The binder covered a surface made of two helices and the neighbouring strands of a ParE-like toxin domain-containing protein from Nitrospirota. On this face, a patch of nonpolar side chains lay among acidic residues and lysines. The binder was an 84-residue miniprotein.

Target sequence: MTEIYTTATFDELFLELPKKIQTKAEEKTKLFKENPFNPILRTEKLHPRGYDVWSFRVDVHYRIVFKFTGKNTVEFRFIGHHNQIYDYNIFRE

Starting binder sequence: SSSTITYYINGDGSSRIRIRPGTLSAYLALQDAKDAGKRHVIFPLELRTPRERAFYERMAPRVQELVAEAEADGLKVTIIDLSR

Computed backbone of the complex, before any changes:
């Protein structure tokens, strides 16, 4: 079972989402905790690939961006419309 | 620390407690507690700045809904404001 941490940025973005999207994200995150690579999530590694930053689908428009931070731990860094992913500091130095 | 997970204590516990949860973190903590058969979840809040307190006030309605749902399922939830 994957352990999930969130950043302050993620928490702020999450709170601003429509409640319907928040609920979908909760449901998809339960699937993610069981298996980050569940095919339904369409988990993919983002470019540039050297930063080891990933995303999975909340729905057709919305994504959660995360990074593996340990053996079974991840850090959620962004949630929002897929067109806005690179507007945020997801690659952290 | 930029991320926090809170544990509950039934008795004297030794779990480290760090708080600054968003509503997703609160949701997941309550789900984990239910899945593990816990009876009590503690959410300590550390609201050190006006910005952190304002953020908590924005999320509090959703947190209250989550707590009500958990209590209806028999899980006691305690929110502790550690701020001064």
């Amino acid at each position: 079972m994957t352990e999930i941490y969130t950043t302050a940025t993620f928490d702020e973005l999450f709170l601003e989402l429509p409640k319907k999207i928040q609920t979908k994200a909760e449901e998809k995150t339960k699937l993610f905790k069981e298996n980050p690579f569940n095919p339904i999530l369409r988990t993919e590694k983002l470019h540039p690939r050297g930063y080891d930053v990933w995303s999975f689908r909340v729905d057709v428009h919305y994504r959660i961006v995360f990074k593996f931070t340990g053996k079974n731990t991840v850090e959620f860094r962004f949630i929002g419309h897929h067109n806005q992913i690179y507007d945020y500091n997801i690659f952290r130095e | 620390s930029s991320s926090t997970i809170t544990y509950y204590i039934n008795g004297d516990g030794s779990s480290r407690i760090r708080i600054r949860p968003g509503t997703l973190s609160a949701y997941l903590a309550l789900q984990d507690a239910k899945d593990a058969g816990k009876r009590h979840v503690i959410f300590p809040l550390e609201l050190r700045t006006p910005r952190e307190r304002a953020f908590y006030e924005r999320m509090a309605p959703r947190v209250q809904e989550l707590v009500a749902e958990a209590e209806a399922d028999g899980l006691k939830v305690t929110i502790i404001d550690l701020s001064r």

At the start, binder helix 1 lay against target residues including F10, F14, E26, T29, K30 and F76, while helix 2 covered target L15 and the charged residues around it. Each step mutated the reference, meaning the best design up to that point. All structures and binding outcomes described here were computed, and none was measured.

Step 1 introduced L24->Y/S25->T/Y27->N into helix 1. Binder L24 had nestled among target F10, F14, E26 and F76, S25 had grazed target T6, and Y27 had rested against target E26 and K30. The variant was expected to be a much weaker binder than the starting design, and it could not be placed reliably on the target. Tyrosine may have been too large and polar for the phenylalanine cluster, and asparagine too small to replace a ring.

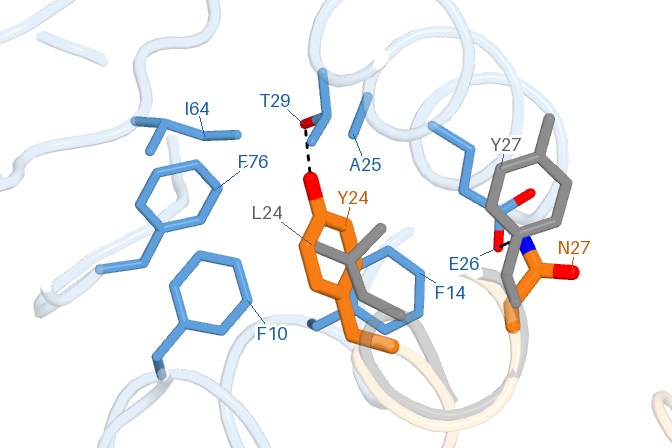
L24->Y and Y27->N near target F10, F14, E26 and F76, with old side chains in gray, new ones in orange and target residues in blue. Each close-up shows one of several predicted models, with close polar atoms joined by dashes; the text goes by what most predictions agree on, which may be fewer bonds.

Step 2 made G13->S/T23->V. Binder G13 sat in a loop without lasting target contact, and T23, in helix 1, only brushed target F14 and L15. This pair scored far above the starting design and became the reference. V23 now sat against target F14, while binder R20 gained contact with target T7 and binder R58 formed a salt bridge with target E12. S13 stayed clear of the target. Valine is shaped like threonine but has a methyl in place of the hydroxyl, which plausibly suited the nonpolar patch, although the two mutations were not separated.

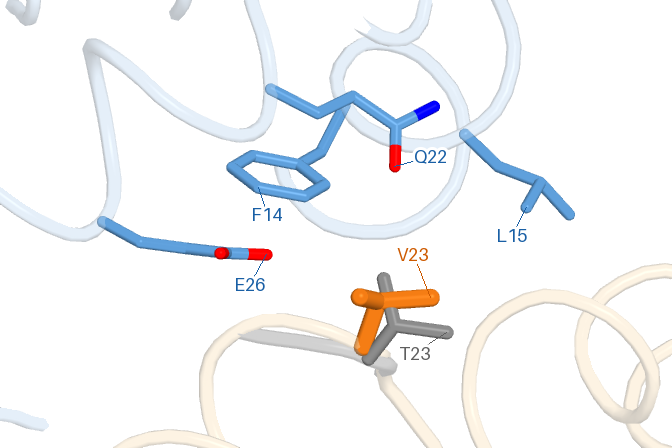
T23->V beside target F14, L15, Q22 and E26.

In step 3, V23->I/Y27->D altered the binder residues touching target F14 and E26, respectively. The combination was predicted to be strongly deleterious, and no dependable complex emerged. Isoleucine may have crowded the site, or the loss of the ring at position 27 may have mattered, especially with an acid now near target E26.

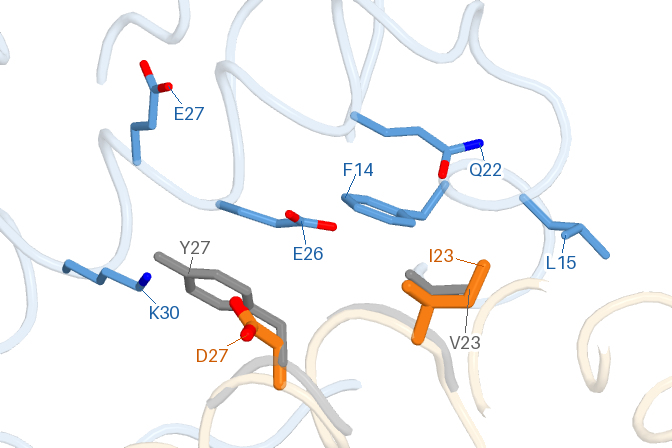
V23->I and Y27->D with target F14, L15, E26 and K30.

Step 4 tested Q31->E/M59->I. Binder Q31, in helix 1, had hydrogen-bonded to target K30, and M59, in helix 2, had leaned on target L15. The variant scored below the reference. E31 formed a salt bridge with target K30 and I59 still reached target L15, so the contacts did not explain the decline. Possibly the branched isoleucine fitted the helix less well than flexible methionine.

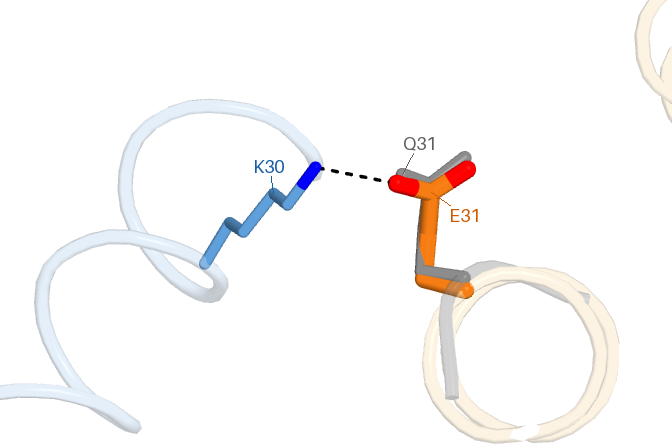
Q31->E next to target K30.

Step 5 combined L28->E/F55->L/R62->W across both helices. Binder L28 had contacted target I4 and T29, and F55 had covered target D11, E12 and L15. R62 had hydrogen-bonded to target Q22 and T23 and paired with target E26. A much weaker binder was expected from these changes, and its position on the target was uncertain. Putting a charge on a nonpolar contact, removing a ring or giving up arginine's polar network could each have been responsible.

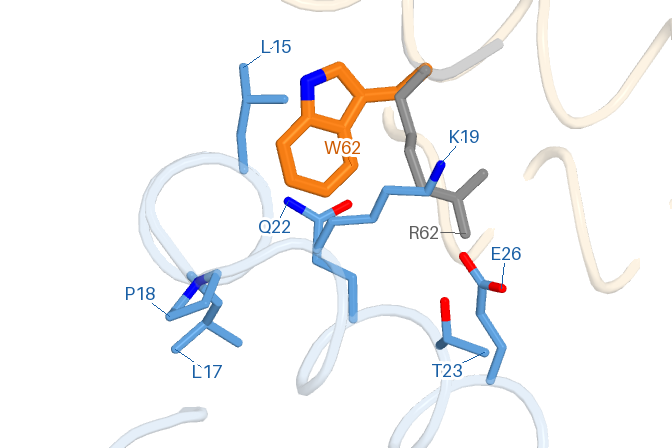
R62->W near target K19, Q22, T23 and E26, with the variant laid onto the earlier design's pose.

Step 6 brought E65->R/L66->A to helix 2, where E65 had formed a salt bridge with target K19 and L66 had lightly touched target E26. The result scored far below the reference and yielded no trustworthy binding geometry. Arginine removed the acidic partner of target K19, a likely cost, and alanine may also have left the helix less well supported.

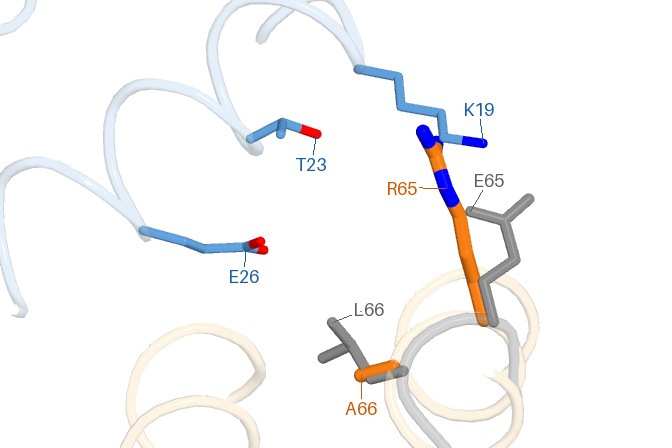
E65->R and L66->A near target K19, T23 and E26, with the variant superimposed on the earlier design's pose.

The mutations in step 7 were R20->K/D32->N. Binder R20 had reached from a loop to target T7 and A8 and paired with target D11, while D32, in helix 1, had paired with target K33. Though chemically conservative, the pair was predicted to be highly deleterious. K20 and N32 made only glancing contacts, and both salt bridges disappeared. Their joint loss may have mattered, but this step could not show whether either was needed alone.

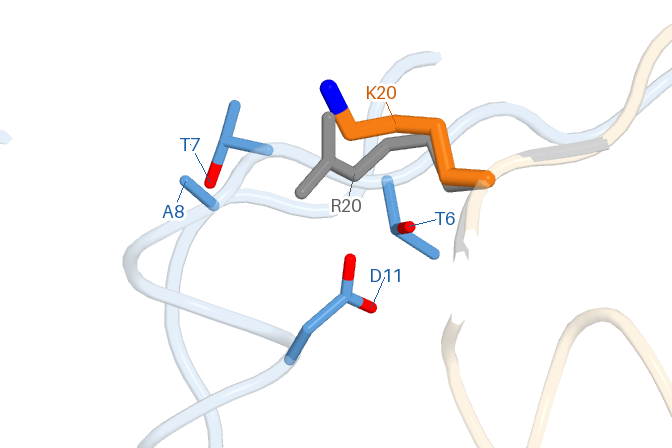
R20->K beside target T6, T7, A8 and D11.

Step 8 applied M59->Q/E65->L to the binder residues that met target L15 and K19, respectively. This design was expected to be a far weaker binder than the reference. Q59 still lay against target L15, but L65 had no persistent contact. Binder F55 also lost target L15, and binder R20 lost target T7 and A8. A polar amide on the nonpolar patch, together with the missing salt bridge, probably loosened the fit.

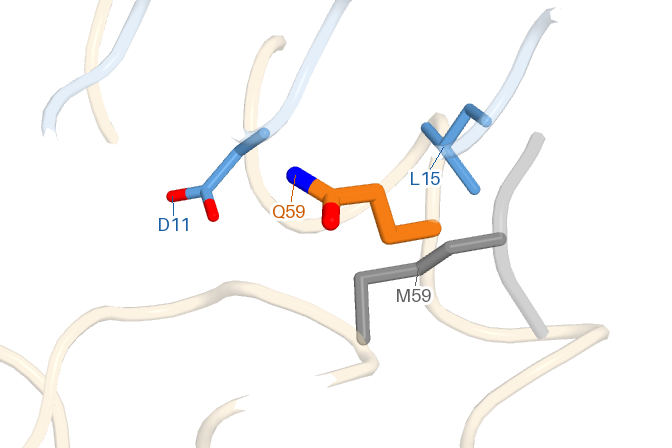
M59->Q with target D11 and L15.

Step 9 paired D35->E/E65->R. Binder D35, in helix 1, had only skimmed target K30, whereas E65 was the partner of target K19. The variant fell far below the reference in score. R65 placed a positive charge close to target K19, and E35 just reached target M1. Binder S25 gained a hydrogen bond to target T6, but the links from binder Q31 to target K30 and from binder R62 to target E26 were lost. Repulsion was a likely contributor, consistent with a preference for an acid at position 65.

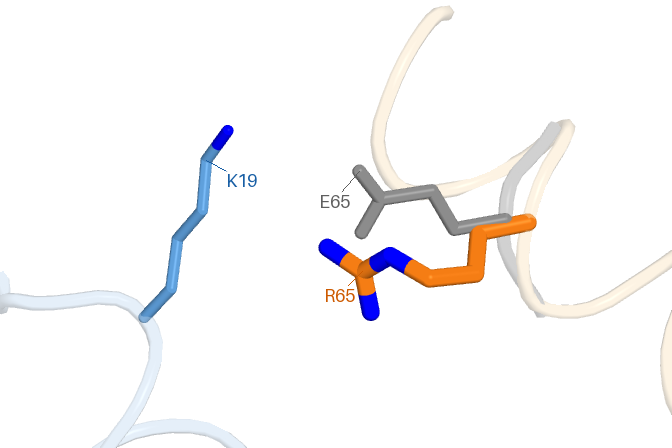
E65->R facing target K19.

In step 10, R20->Q/L28->I replaced the arginine that met target T7, A8 and D11 and the leucine that met target I4 and T29. The pair was predicted to be neutral, and the reference was retained. I28 kept the leucine's contacts and added target K33, while Q20 made only faint contacts. The salt bridge to target D11 therefore seemed dispensable, unless isoleucine compensated, and its loss alone was an unlikely explanation for step 7.

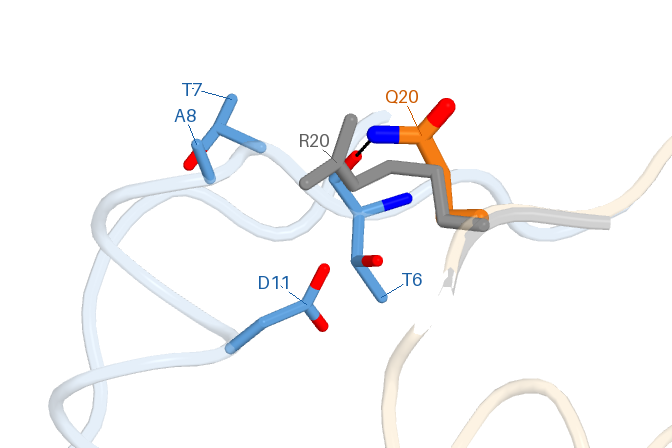
R20->Q near target T6, T7, A8 and D11.

Step 11 made F55->Q/L66->F in helix 2. Binder F55 had spanned target D11, E12 and L15, and L66 had scarcely reached target E26. The predicted effect was severely deleterious. Q55 hydrogen-bonded to target E12 and the backbone of target A8 but no longer covered target L15. F66 settled against target E26, and binder M59 reached target D11. Meanwhile, binder R20 lost its hold and binder R62 came close to the like-charged target K19. The new hydrogen bonds apparently could not replace the ring's broad contact, though the bulkier F66 may also have shifted the helix.

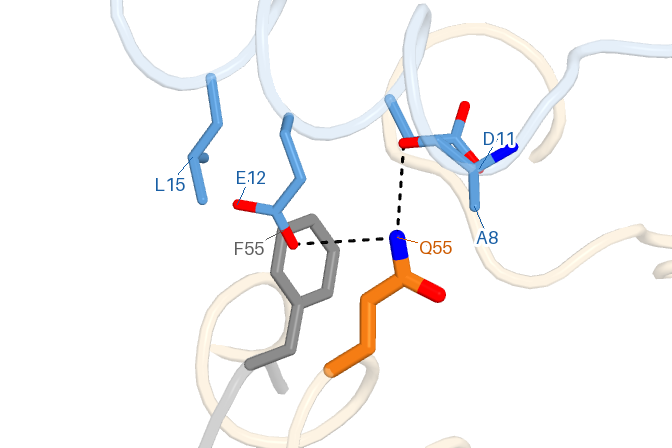
F55->Q among target A8, D11, E12 and L15.

Step 12 tested Q31->E/P44->A. Binder Q31 still hydrogen-bonded to target K30, and P44, in strand 2, had no regular target contact. The variant was expected to be a stronger binder and became the reference. E31 lay along target K30 and formed a salt bridge with it, binder E65 drew closer to target K19, and A44 remained off the interface. Charge pairing may have helped, as may restoring a backbone NH to the strand. Because Q31->E had also appeared in step 4, the contrast pointed to its partners: M59->I may have hurt, P44->A may have helped, or both.

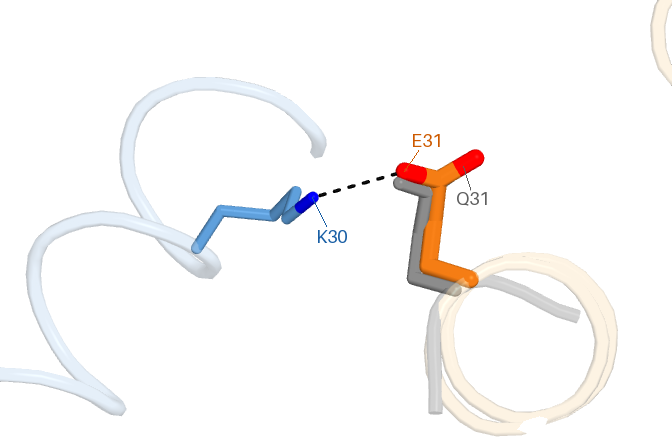
Q31->E alongside target K30.

Step 13 introduced F55->L/R58->E. Both binder residues had touched target L15, with F55 also covering target D11 and E12, and R58 forming a salt bridge to that glutamate. The design scored well below the new reference, by a large margin. L55 had no stable contact, and E58 kept target L15 but lost the salt bridge. Leucine seemed too short to replace the ring, and glutamate was probably ill suited to an acidic stretch of helix.

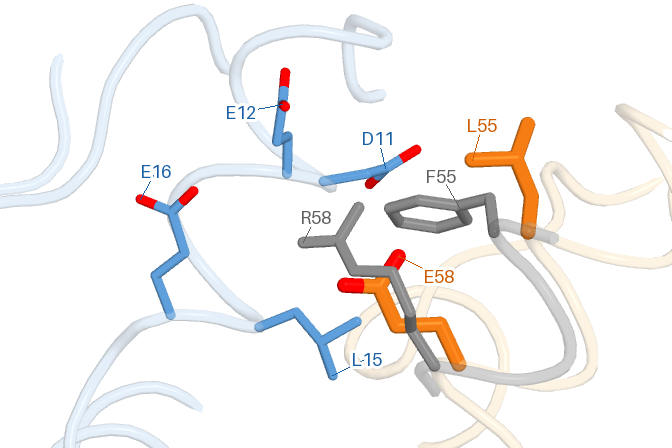
F55->L and R58->E opposite target D11, E12, L15 and E16.

Step 14 made Y27->R/R62->H. Binder Y27 had rested on target E26, while R62 had touched target K19, hydrogen-bonded to target Q22 and paired with that same glutamate. The model pointed to a much weaker binder, with no convincing placement. Histidine probably lacked arginine's reach and dependable charge. Neutral, acidic and basic replacements of Y27 had now all fared poorly, hinting that the ring mattered, though each came with other mutations.

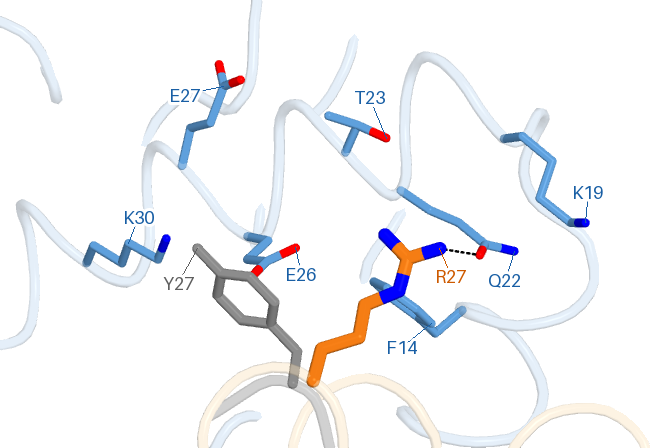
Y27->R near target F14, Q22, T23, E26 and K30.

In step 15, S3->D/A36->R/R48->L changed two loop residues and one in helix 1, none in sustained contact with the target. The variant scored level with the reference and was not carried forward. The new side chains also stayed off the interface. Binder D32 lost its salt bridge with target K33 and binder E65 lay less closely against target K19, suggesting that neither detail was critical.

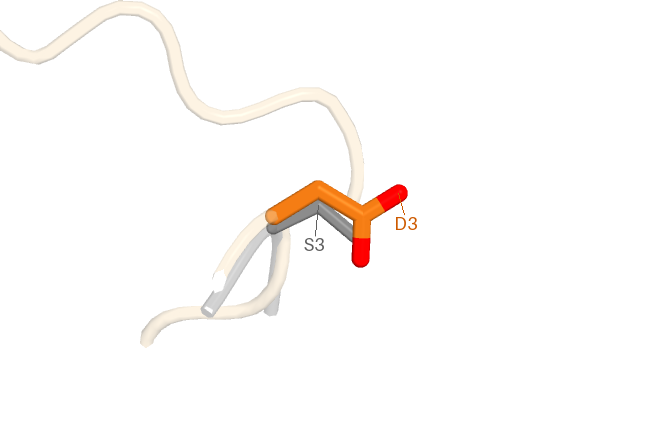
S3->D, with no target residue close enough to be drawn.

Step 16 tried F55->L/R58->A, at the positions that together covered target D11, E12 and L15. These mutations were predicted to be strongly deleterious. L55 only grazed target E12, and A58 hardly reached target L15. Binder R51 picked up a salt bridge with target E12, evidently without making up the loss. Since alanine brought no negative charge, repulsion was probably not the whole explanation for step 13. Both variants had lost the ring and the arginine.

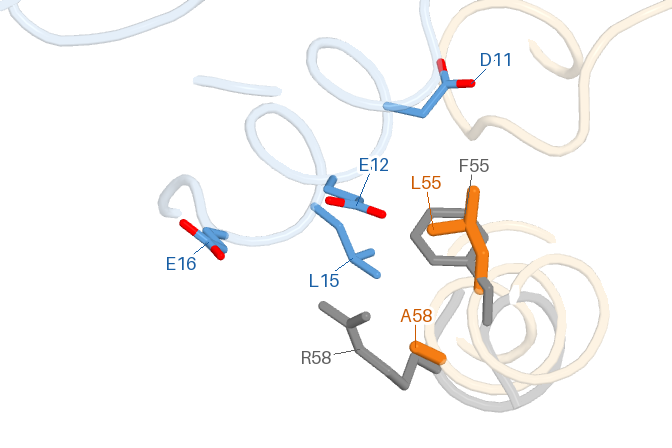
F55->L and R58->A with target D11, E12, L15 and E16.

Step 17 introduced N10->S/S14->K/A26->V. Binder N10 and S14 lay in a loop and A26 in helix 1, all without consistent target contact. The variant scored above the reference and replaced it. K14 lay against target Y5 and formed a salt bridge with target E75, and binder R16 reached target E3, while binder E65 sat less snugly on target K19. S10 and V26 stayed off the target. Extending the interface onto the target's strands was the most plausible benefit, although the lysine was not tested alone.

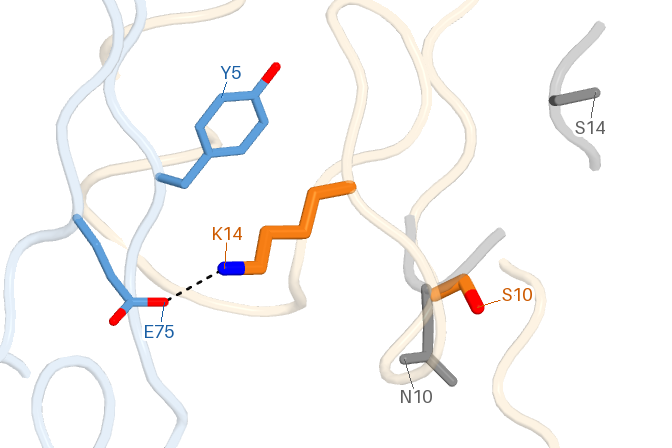
S14->K and N10->S with target Y5 and E75, with the old binder laid onto the new pose.

This design was the best overall, carrying N10->S/G13->S/S14->K/T23->V/A26->V/Q31->E/P44->A. It had a confidently modelled interface and was expected to be a far stronger binder than the starting design.

Final binder sequence: SSSTITYYISGDSKSRIRIRPGVLSVYLALEDAKDAGKRHVIFALELRTPRERAFYERMAPRVQELVAEAEADGLKVTIIDLSR

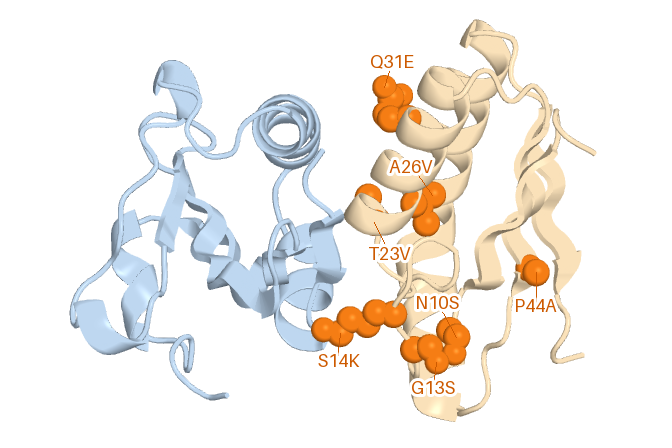
The final complex, with the target in pale blue, the binder in pale orange and side chains that differ from the start as orange spheres.

Taken together, the predictions favored a closely fitted nonpolar centre surrounded by complementary charges, with the caveat that every mutation was tested in combination. In binder helix 1, they favored valine at 23 against target F14, leucine at 24 in the phenylalanine cluster, tyrosine at 27 over target E26 and K30, and leucine or isoleucine at 28 against target I4 and T29. In helix 2, they favored phenylalanine at 55 and methionine at 59 over target L15.

Around this centre, the preferred binder residues were arginine at 58 for target E12 and E16, arginine at 62 for target Q22 and E26, and lysine at 14 for target Y5 and E75. Glutamates at binder positions 65 and 31 matched target K19 and K30, with less certain support for 31. The predictions argued against shrinking the aromatic residues, putting polar groups on the nonpolar patch, replacing the arginines at 58 and 62, and facing target K19 with a positive charge.